Nanobody variants against the Bacteroidota damage-inducible protein DinB

The starting design is a 112-residue nanobody that sits across helices of DinB and an adjoining loop. CDR1 and CDR3 mainly meet the helices, while CDR2 and part of the framework lie along the loop. All structures and binding outcomes here are computed predictions, not assay measurements.

Target sequence: MINLAVQRYIYSMKEALLQFARYNIWANKLMIDTLLKLTAEQLDMEITSSFNTIRKTVQHTYAAEYIWLQRLQLVENPVWAGNDTDMAIADVCADWLKVSEALAAFVEKQFDDRALEHVVQYYNMQKQLFKTPVYQVLQHTFNHATYHRGQLITMLRQAGVTKIPSTDYIKMIWKN

Starting design: EVQLVESGGGLVQAGGSLRLSCVASGITLESRIIAWYRQPPGNERDWVATIHRKSTKYADSVKGRFTVSRDNAKNTLYLQMNSLEPEDTATYYCWDLIDDIWGQGTLVTVSS

The two are predicted to dock like this:
């Protein structure tokens, strides 16, 4: 009897990663709402950062989520979409959100924490082999997205956007 | 609702050609990474080709023989298969990775 109540309060690695994946969706939705209102001039304004425009930063962030999804799903010869900066921003944002949702669905499909400990083998662009546990791939993916969303916030301010939503993780938690 | 429907499979002699179609509804193929896979009888699905905008990639076993193309106006993906070999016998599927949607498949049989 008592063990069922205790089990409900134990927070698994899967539950933590699923919450992080859901945060990633929530934060990306807020960014996308703002990004879809930008002019081409704002999207392509030169700003010193890891990538020198908002458009390139969004494309990179999307491409990073997408290549990790492909690797997690064991797709042969994964496609890097980071250089496709000629895509319309609305198309990038629509696909970006769907990839974020697919990453959460991937986490939800994992049977237990042991599934998250399985090692993914993949090659980088230099054909070097890497072996990384699924849970570390997921942590990296969502942390990397958070990193670039931080850059996007600063770039949006420099491009003259005055109403920028907060993507602070704790604000998602407060709404629950 | 997202649907992918393959067609164009059939029986062909070795050295022959076929063109497969994958018609999509509920998504716009132009902005998607879409792949062709095949499942030989009694085997697992193998990757064949991927198209992303103007970029295409092919499995080594089909390079130079298969060509993927897309007609954006018809929201249709094509797989042109030339110089077919008996080892190309399989059920061919198109796949949208983002929505994780497969078509029903179309059977290609290559006779010796």
């Amino acid at each position: 009897m008592i063990n069922l109540a205790v089990q409900r309060y134990i927070y698994s690695m899967k539950e933590a990663l699923l919450q992080f994946a859901r945060y990633n969706i929530w934060a990306n939705k807020l960014m996308i709402d703002t990004l879809l209102k930008l002019t081409a001039e704002q999207l392509d304004m030169e700003i010193t950062s890891s990538f020198n425009t908002i458009r390139k930063t969004v494309q990179h962030t999307y491409a990073a989520e997408y290549i990790w999804l492909q690797r997690l799903q064991l797709v042969e010869n994964p496609v890097w979409a980071g250089n496709d900066t000629d895509m319309a921003i609305a198309d990038v944002c629509a696909d970006w959100l769907k990839v974020s949702e697919a990453l959460a669905a991937f986490v939800e499909k994992q049977f237990d924490d042991r599934a998250l400990e399985h090692v993914v083998q993949y090659y980088n662009m230099q054909k070097q082999l890497f072996k990384t546990p699924v849970y570390q791939v997921l942590q990296h993916t969502f942390n990397h997205a958070t990193y670039h969303r931080g850059q996007l916030i600063t770039m949006l301010r420099q491009a003259g956007v005055t109403k920028i939503p907060s993507t602070d993780y704790i604000k998602m938690i407060w709404k629950n | 609702e997202v649907q992918l429907v393959e067609s164009g499979g059939g029986l062909v002699q070795a050295g022959g050609s076929l063109r497969l179609s994958c018609v999509a509804s509920g998504i716009t193929l132009e902005s998607r990474i879409i792949a062709w896979y095949r499942q030989p009888p009694g085997n697992e699905r193998d990757w064949v080709a991927t198209i992303h905008r103007k970029s295409t990639k092919y499995a080594d076993s089909v390079k130079g023989r298969f060509t993927v193309s897309r007609d954006n106006a018809k929201n249709t993906l094509y797989l042109q298969m030339n110089s077919l070999e008996p080892e190309d016998t399989a059920t061919y599927y198109c796949w949208d990775l983002i929505d994780d949607i497969w078509g029903q498949g179309t059977l290609v049989t290559v006779s010796s």

Numbering is sequential along each chain and follows no antibody scheme. DinB residues are marked "target"; all others are the binder's. Each variant is built on the current lead, initially the starting design.

1. K57R+L97F. K57 hydrogen-bonds to the backbone of target P78, and L97 rests against target Y66, L69, Q70 and V75. The predicted outcome is a loss of binding. No reliable pose emerges, so neither larger side chain can be singled out.

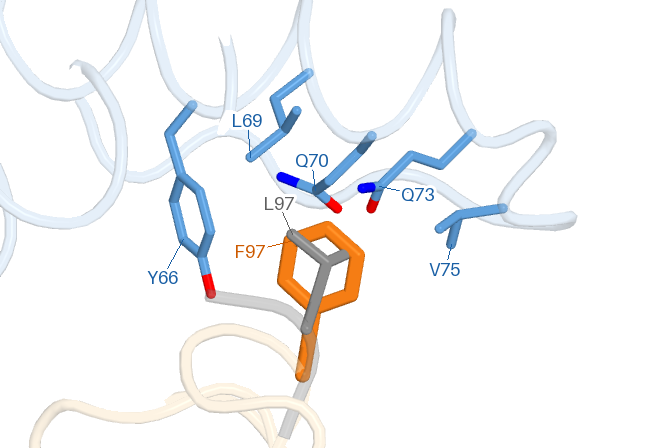
L97F beside target Y66, L69, Q70 and V75, with the old side chain gray, the new one orange and target residues blue. In every panel, a dashed line is a polar contact in that particular model; a bond that most other predictions lack is treated as absent in the text.

2. I33S+R53G+D99S. I33 touches target Y66 and V79, while R53 and D99 form salt bridges with target D86 and K98, respectively. With these substitutions in place, the binder is expected to bind worse. Its placement is uncertain, but giving up hydrophobic bulk and charge pairing together is a plausible cause.

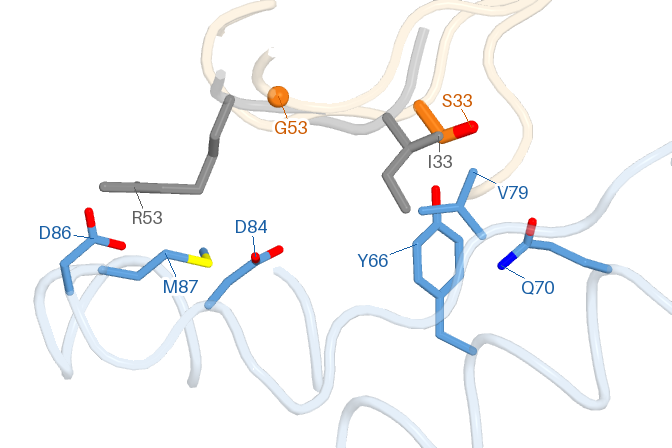
I33S+R53G with target Y66, V79, D86 and M87.

3. I27T+R32P+I33V. I27 grazes target K98, R32 pairs with target D95 close to the like charge of target K98, and I33 contacts target Y66 and V79. Against the current lead, predicted binding is weaker. There is no dependable pose to explain why.

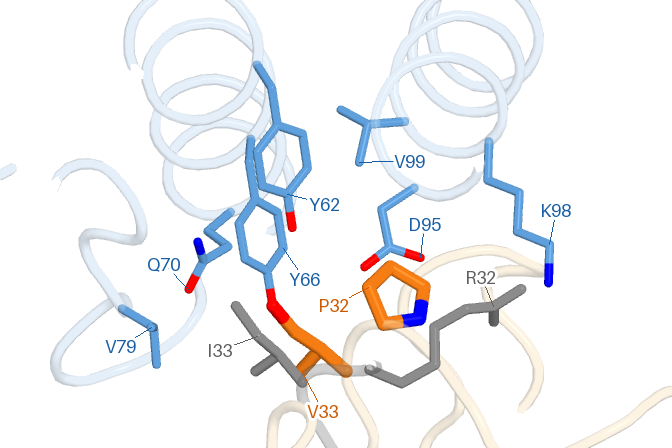
R32P+I33V with target Y66, V79, D95 and K98.

4. I98P. In CDR3, I98 lies against target Y66, D95, K98 and V99. The change hurts computed binding and leaves the pose unresolved. In this sequence, proline may not make up for the isoleucine's packing.

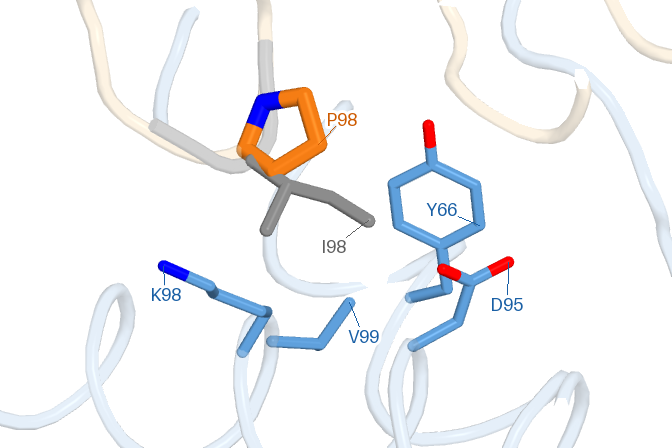
I98P with target Y66, D95, K98 and V99.

5. H52Y+S55I+L97I. H52 touches target V79 and A81 and hydrogen-bonds to target D84, S55 has no consistent partner, and L97 meets target Y66, L69, Q70 and V75. The modelled grip tightens, and this variant becomes the current lead. Y52 keeps the packing without that hydrogen bond, I55 brushes target V79, and I97 retains target Q70 and V75. The I33 backbone gains a hydrogen bond to target Y66, and R53 moves its salt bridge from target D86 to D84. A better fit around the target loop may be responsible, though no substitution is isolated.

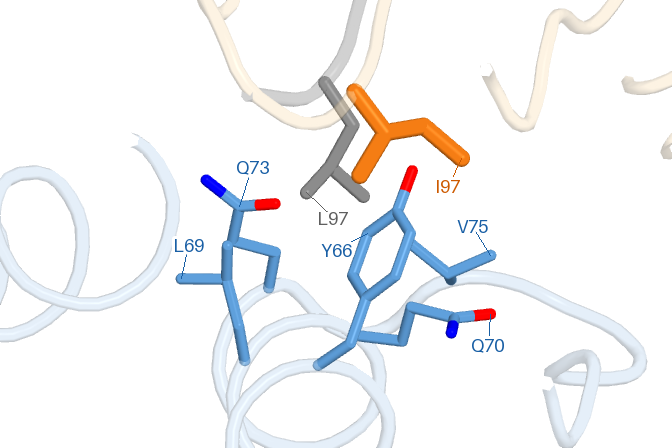
L97I with target Y66, L69, Q70 and V75.

6. R32D+D100N. R32 pairs with target D95 but sits near the positive target K98, and D100 pairs with target K109. Following these substitutions, the complex is predicted to be more stable, and both are carried forward. D32 forms a salt bridge with target K98, N100 rests on target Q73, and Y52 gains a hydrogen bond to target Y62. Turning repulsion into attraction probably helps, although D100N may contribute too.

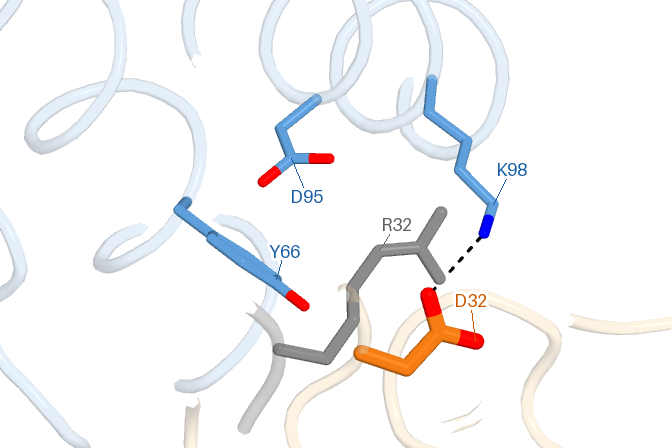
R32D with target Y66, D95 and K98.

7. D32R+R53Y+I98L. D32 pairs with target K98, R53 touches target M87 and pairs with target D95, and I98 contacts target K98 and V99. The computed outcome is a large loss of binding. R32 regains target D95 but again sits near target K98, Y53 hydrogen-bonds to target D86, and L98 adds packing against target Y66 and D95. The I33 backbone loses its bond to target Y66. That loss and the renewed repulsion may outweigh the additions.

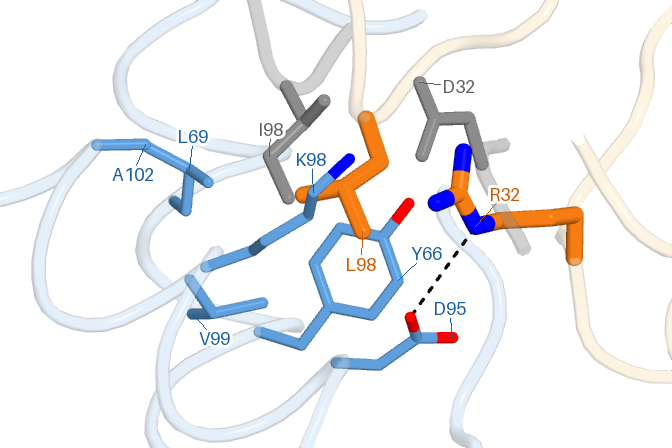
D32R+I98L with target Y66, D95, K98 and V99.

8. I98P. In the current lead, I98 touches target K98 and V99. With proline in place, the binder is expected to bind far better, and this variant takes over as the current lead. P98 sits against target Y66 and K98, and D99 regains a salt bridge with target K98. The rigid ring may hold CDR3 in a suitable shape. Since the same substitution hurts the starting design, its benefit evidently depends on changes adopted in between.

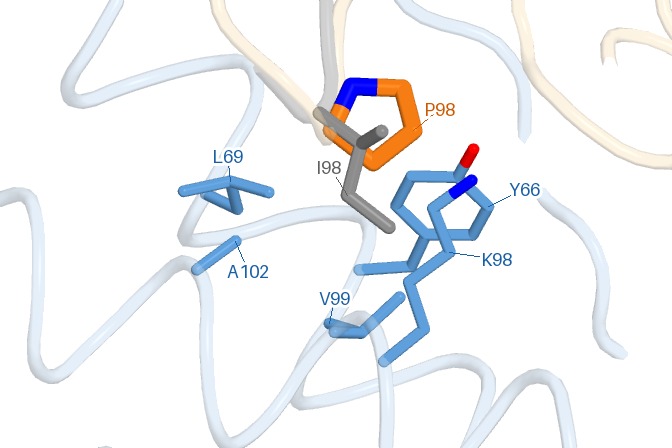
I98P with target Y66, K98, V99 and A102.

9. I33V+I97F. I33 packs against target Y66 and Q70, and I97 against target V75; their backbones hydrogen-bond to target Y66 and Q73, respectively. Compared with the current lead, predicted binding is much weaker. F97 spreads across target Y66, L69, Q70, Q73 and V75, and V33 touches target Y66 and V79, but the backbone bonds disappear. Framework Y37 and W47 also let go of target E76, suggesting that the broader packing comes with a poorer seating.

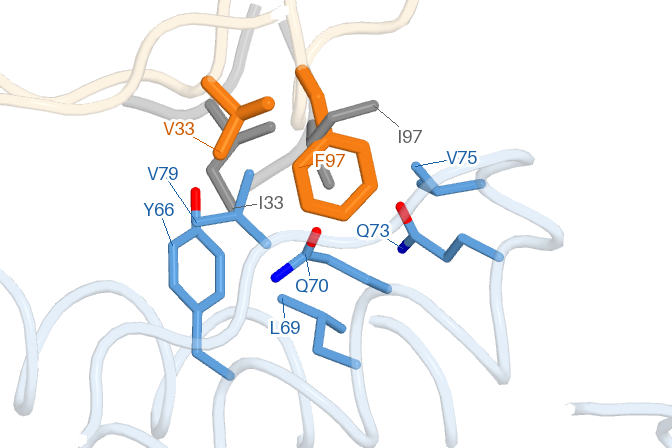
I33V+I97F with target Y66, Q70, Q73, V75 and V79.

10. S31R+I33R+D99N. S31 hydrogen-bonds to target D95, I33 lies against target Y66 and Q70, and D99 pairs with target K98. The change badly hurts modelled binding. No trustworthy pose results, but a charge at a packing position and the removal of an acid near target K98 could both be costly.

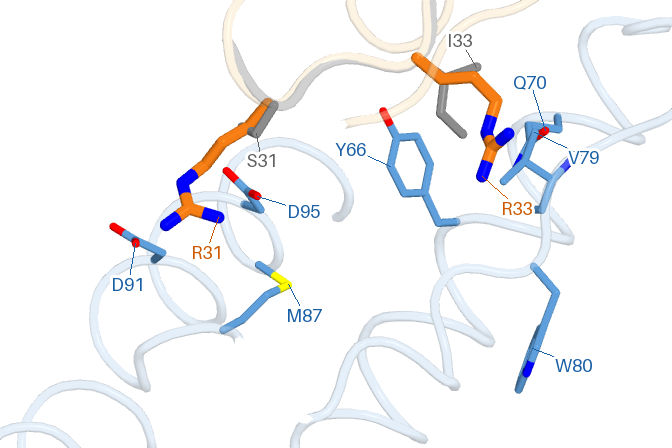
S31R+I33R laid onto the current lead's pose, with target Y66, Q70, D91 and D95.

11. S31Q+D32N. In CDR1, S31 hydrogen-bonds to target D95 and D32 pairs with target K98. The predicted grip loosens. Q31 bonds to the backbone of target A94, while N32 only skims target Y66 and K98. A neutral amide cannot keep the salt bridge, which likely accounts for part of the loss.

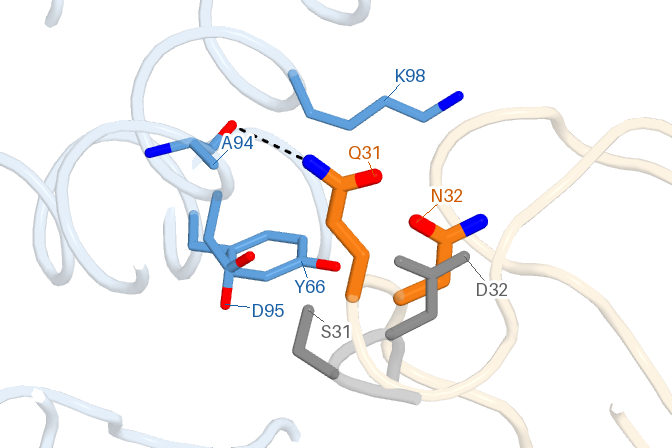
S31Q+D32N with target Y66, A94, D95 and K98.

12. D32E. D32 holds a salt bridge with target K98. Following this substitution, the computed complex is far less stable. E32 keeps the bridge and packs against that lysine, but S31 loses target D95, P98 loses target K98 and N100 loses target Q73. The extra methylene seems to displace neighbouring contacts, so charge alone is not enough.

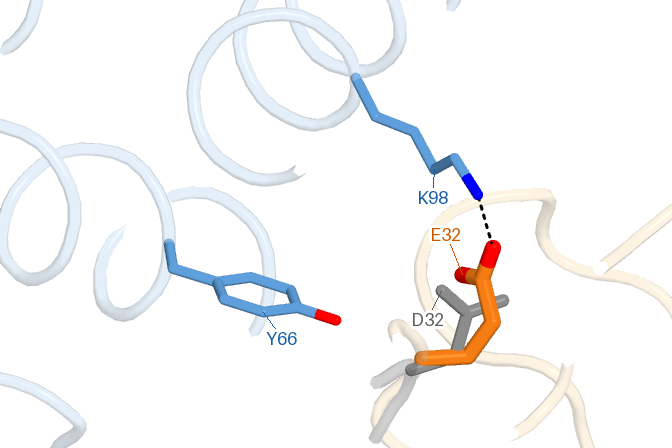
D32E with target Y66 and K98.

13. I33V+R53F+N100S. I33 meets target Y66 and Q70, R53 rests on target M87, and N100 touches target Q73. The predicted outcome is a large drop in binding. With no credible pose, contacts cannot explain it, although every variant containing I33V so far fares worse.

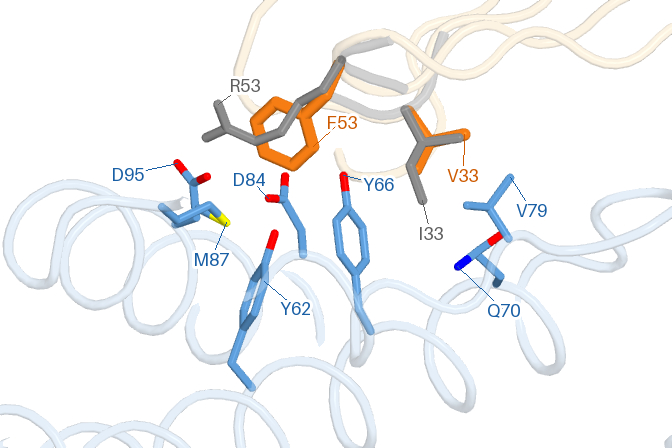
I33V+R53F superimposed on the current lead's pose, with target Y66, Q70 and M87.

14. I97T+P98V+N100H. In CDR3, I97 packs against target V75, P98 against target Y66 and K98, and N100 against target Q73. With these substitutions, the binder is expected to bind far worse. T97 hydrogen-bonds to target Y66 but leaves target V75, V98 keeps only target Y66, and H100 stays on target Q73. D99 loses its salt bridge. Reduced hydrophobic contact and a more flexible loop are plausible causes.

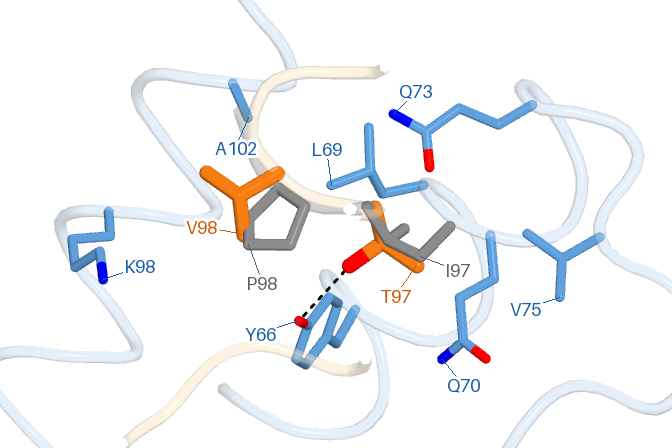
I97T+P98V with target Y66, Q73, V75 and K98.

15. T50W+P98N. T50 lightly touches target V79, and P98 sits against target Y66 and K98. Relative to the current lead, modelled binding is much weaker. The pose is undetermined; tryptophan might crowd the target loop, and asparagine lacks proline's backbone restraint.

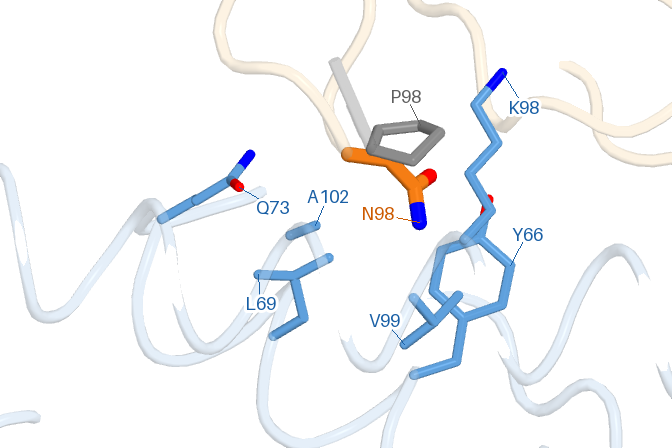
P98N laid onto the current lead's pose, with target Y66, K98 and V99.

16. S31R+I33F+N100S. S31 bonds to target D95, I33 packs against target Y66 and Q70, and N100 touches target Q73. The change sharply hurts predicted binding. R31 forms salt bridges with target D91 and D95, F33 packs against target V75 and V79 instead, and S100 scarcely reaches target Q73. Y37 and K57 lose hydrogen bonds to target E76 and N77, respectively. The bulkier CDR1 may shift the binder at a cost the new bridges do not repay.

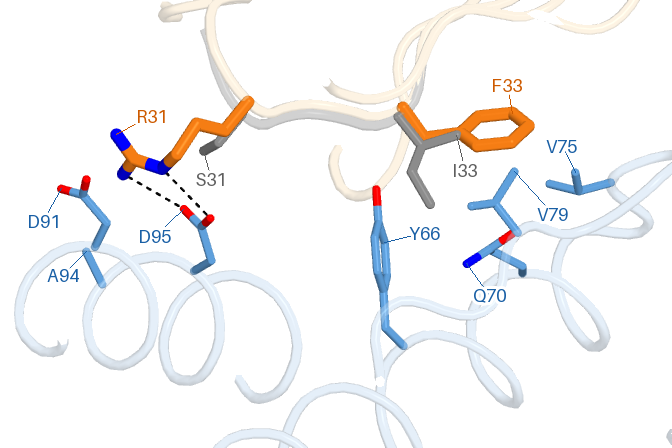
S31R+I33F with target Y66, V75, V79, D91 and D95.

The best design overall is variant 8, which carries R32D+H52Y+S55I+L97I+I98P+D100N. It has a confidently modelled interface and is predicted to bind far better than the start.

Final design: EVQLVESGGGLVQAGGSLRLSCVASGITLESDIIAWYRQPPGNERDWVATIYRKITKYADSVKGRFTVSRDNAKNTLYLQMNSLEPEDTATYYCWDIPDNIWGQGTLVTVSS

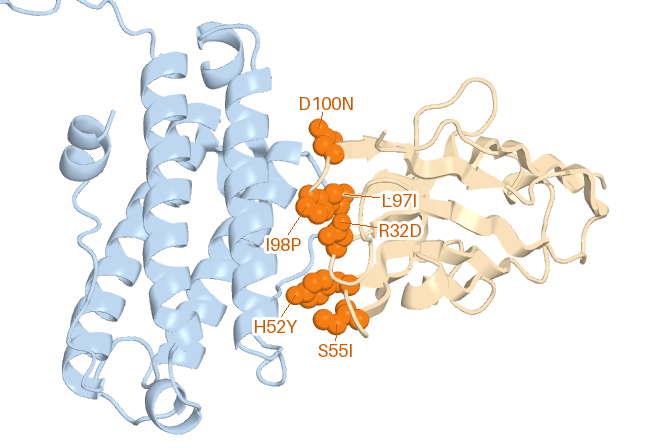
The final complex, with the target pale blue, the binder pale orange and side chains that differ from the start as orange spheres.

On the target's helices, the predictions favor short acids at binder positions 32 and 99, both paired with target K98, and a small hydrogen-bonding side chain at 31 facing target D95. They favor isoleucine at 33 and 97, combining hydrophobic packing with backbone bonds to target Y66 and Q73. Proline suits 98 once the earlier substitutions are present.

Along the target loop, the favored design places aromatic Y52 and hydrophobic I55 over target V79, with Y37, W47 and K57 holding target E76 to P78 and W95 against target V75. Y52, I55, I97 and N100 are never introduced alone, so their individual value is uncertain.

The predictions disfavor lengthening D32 and, in combined substitutions, removing its charge, enlarging S31, replacing I33, R53 or P98, or putting phenylalanine at 97. Extra contacts tend not to pay when they disturb the existing fit.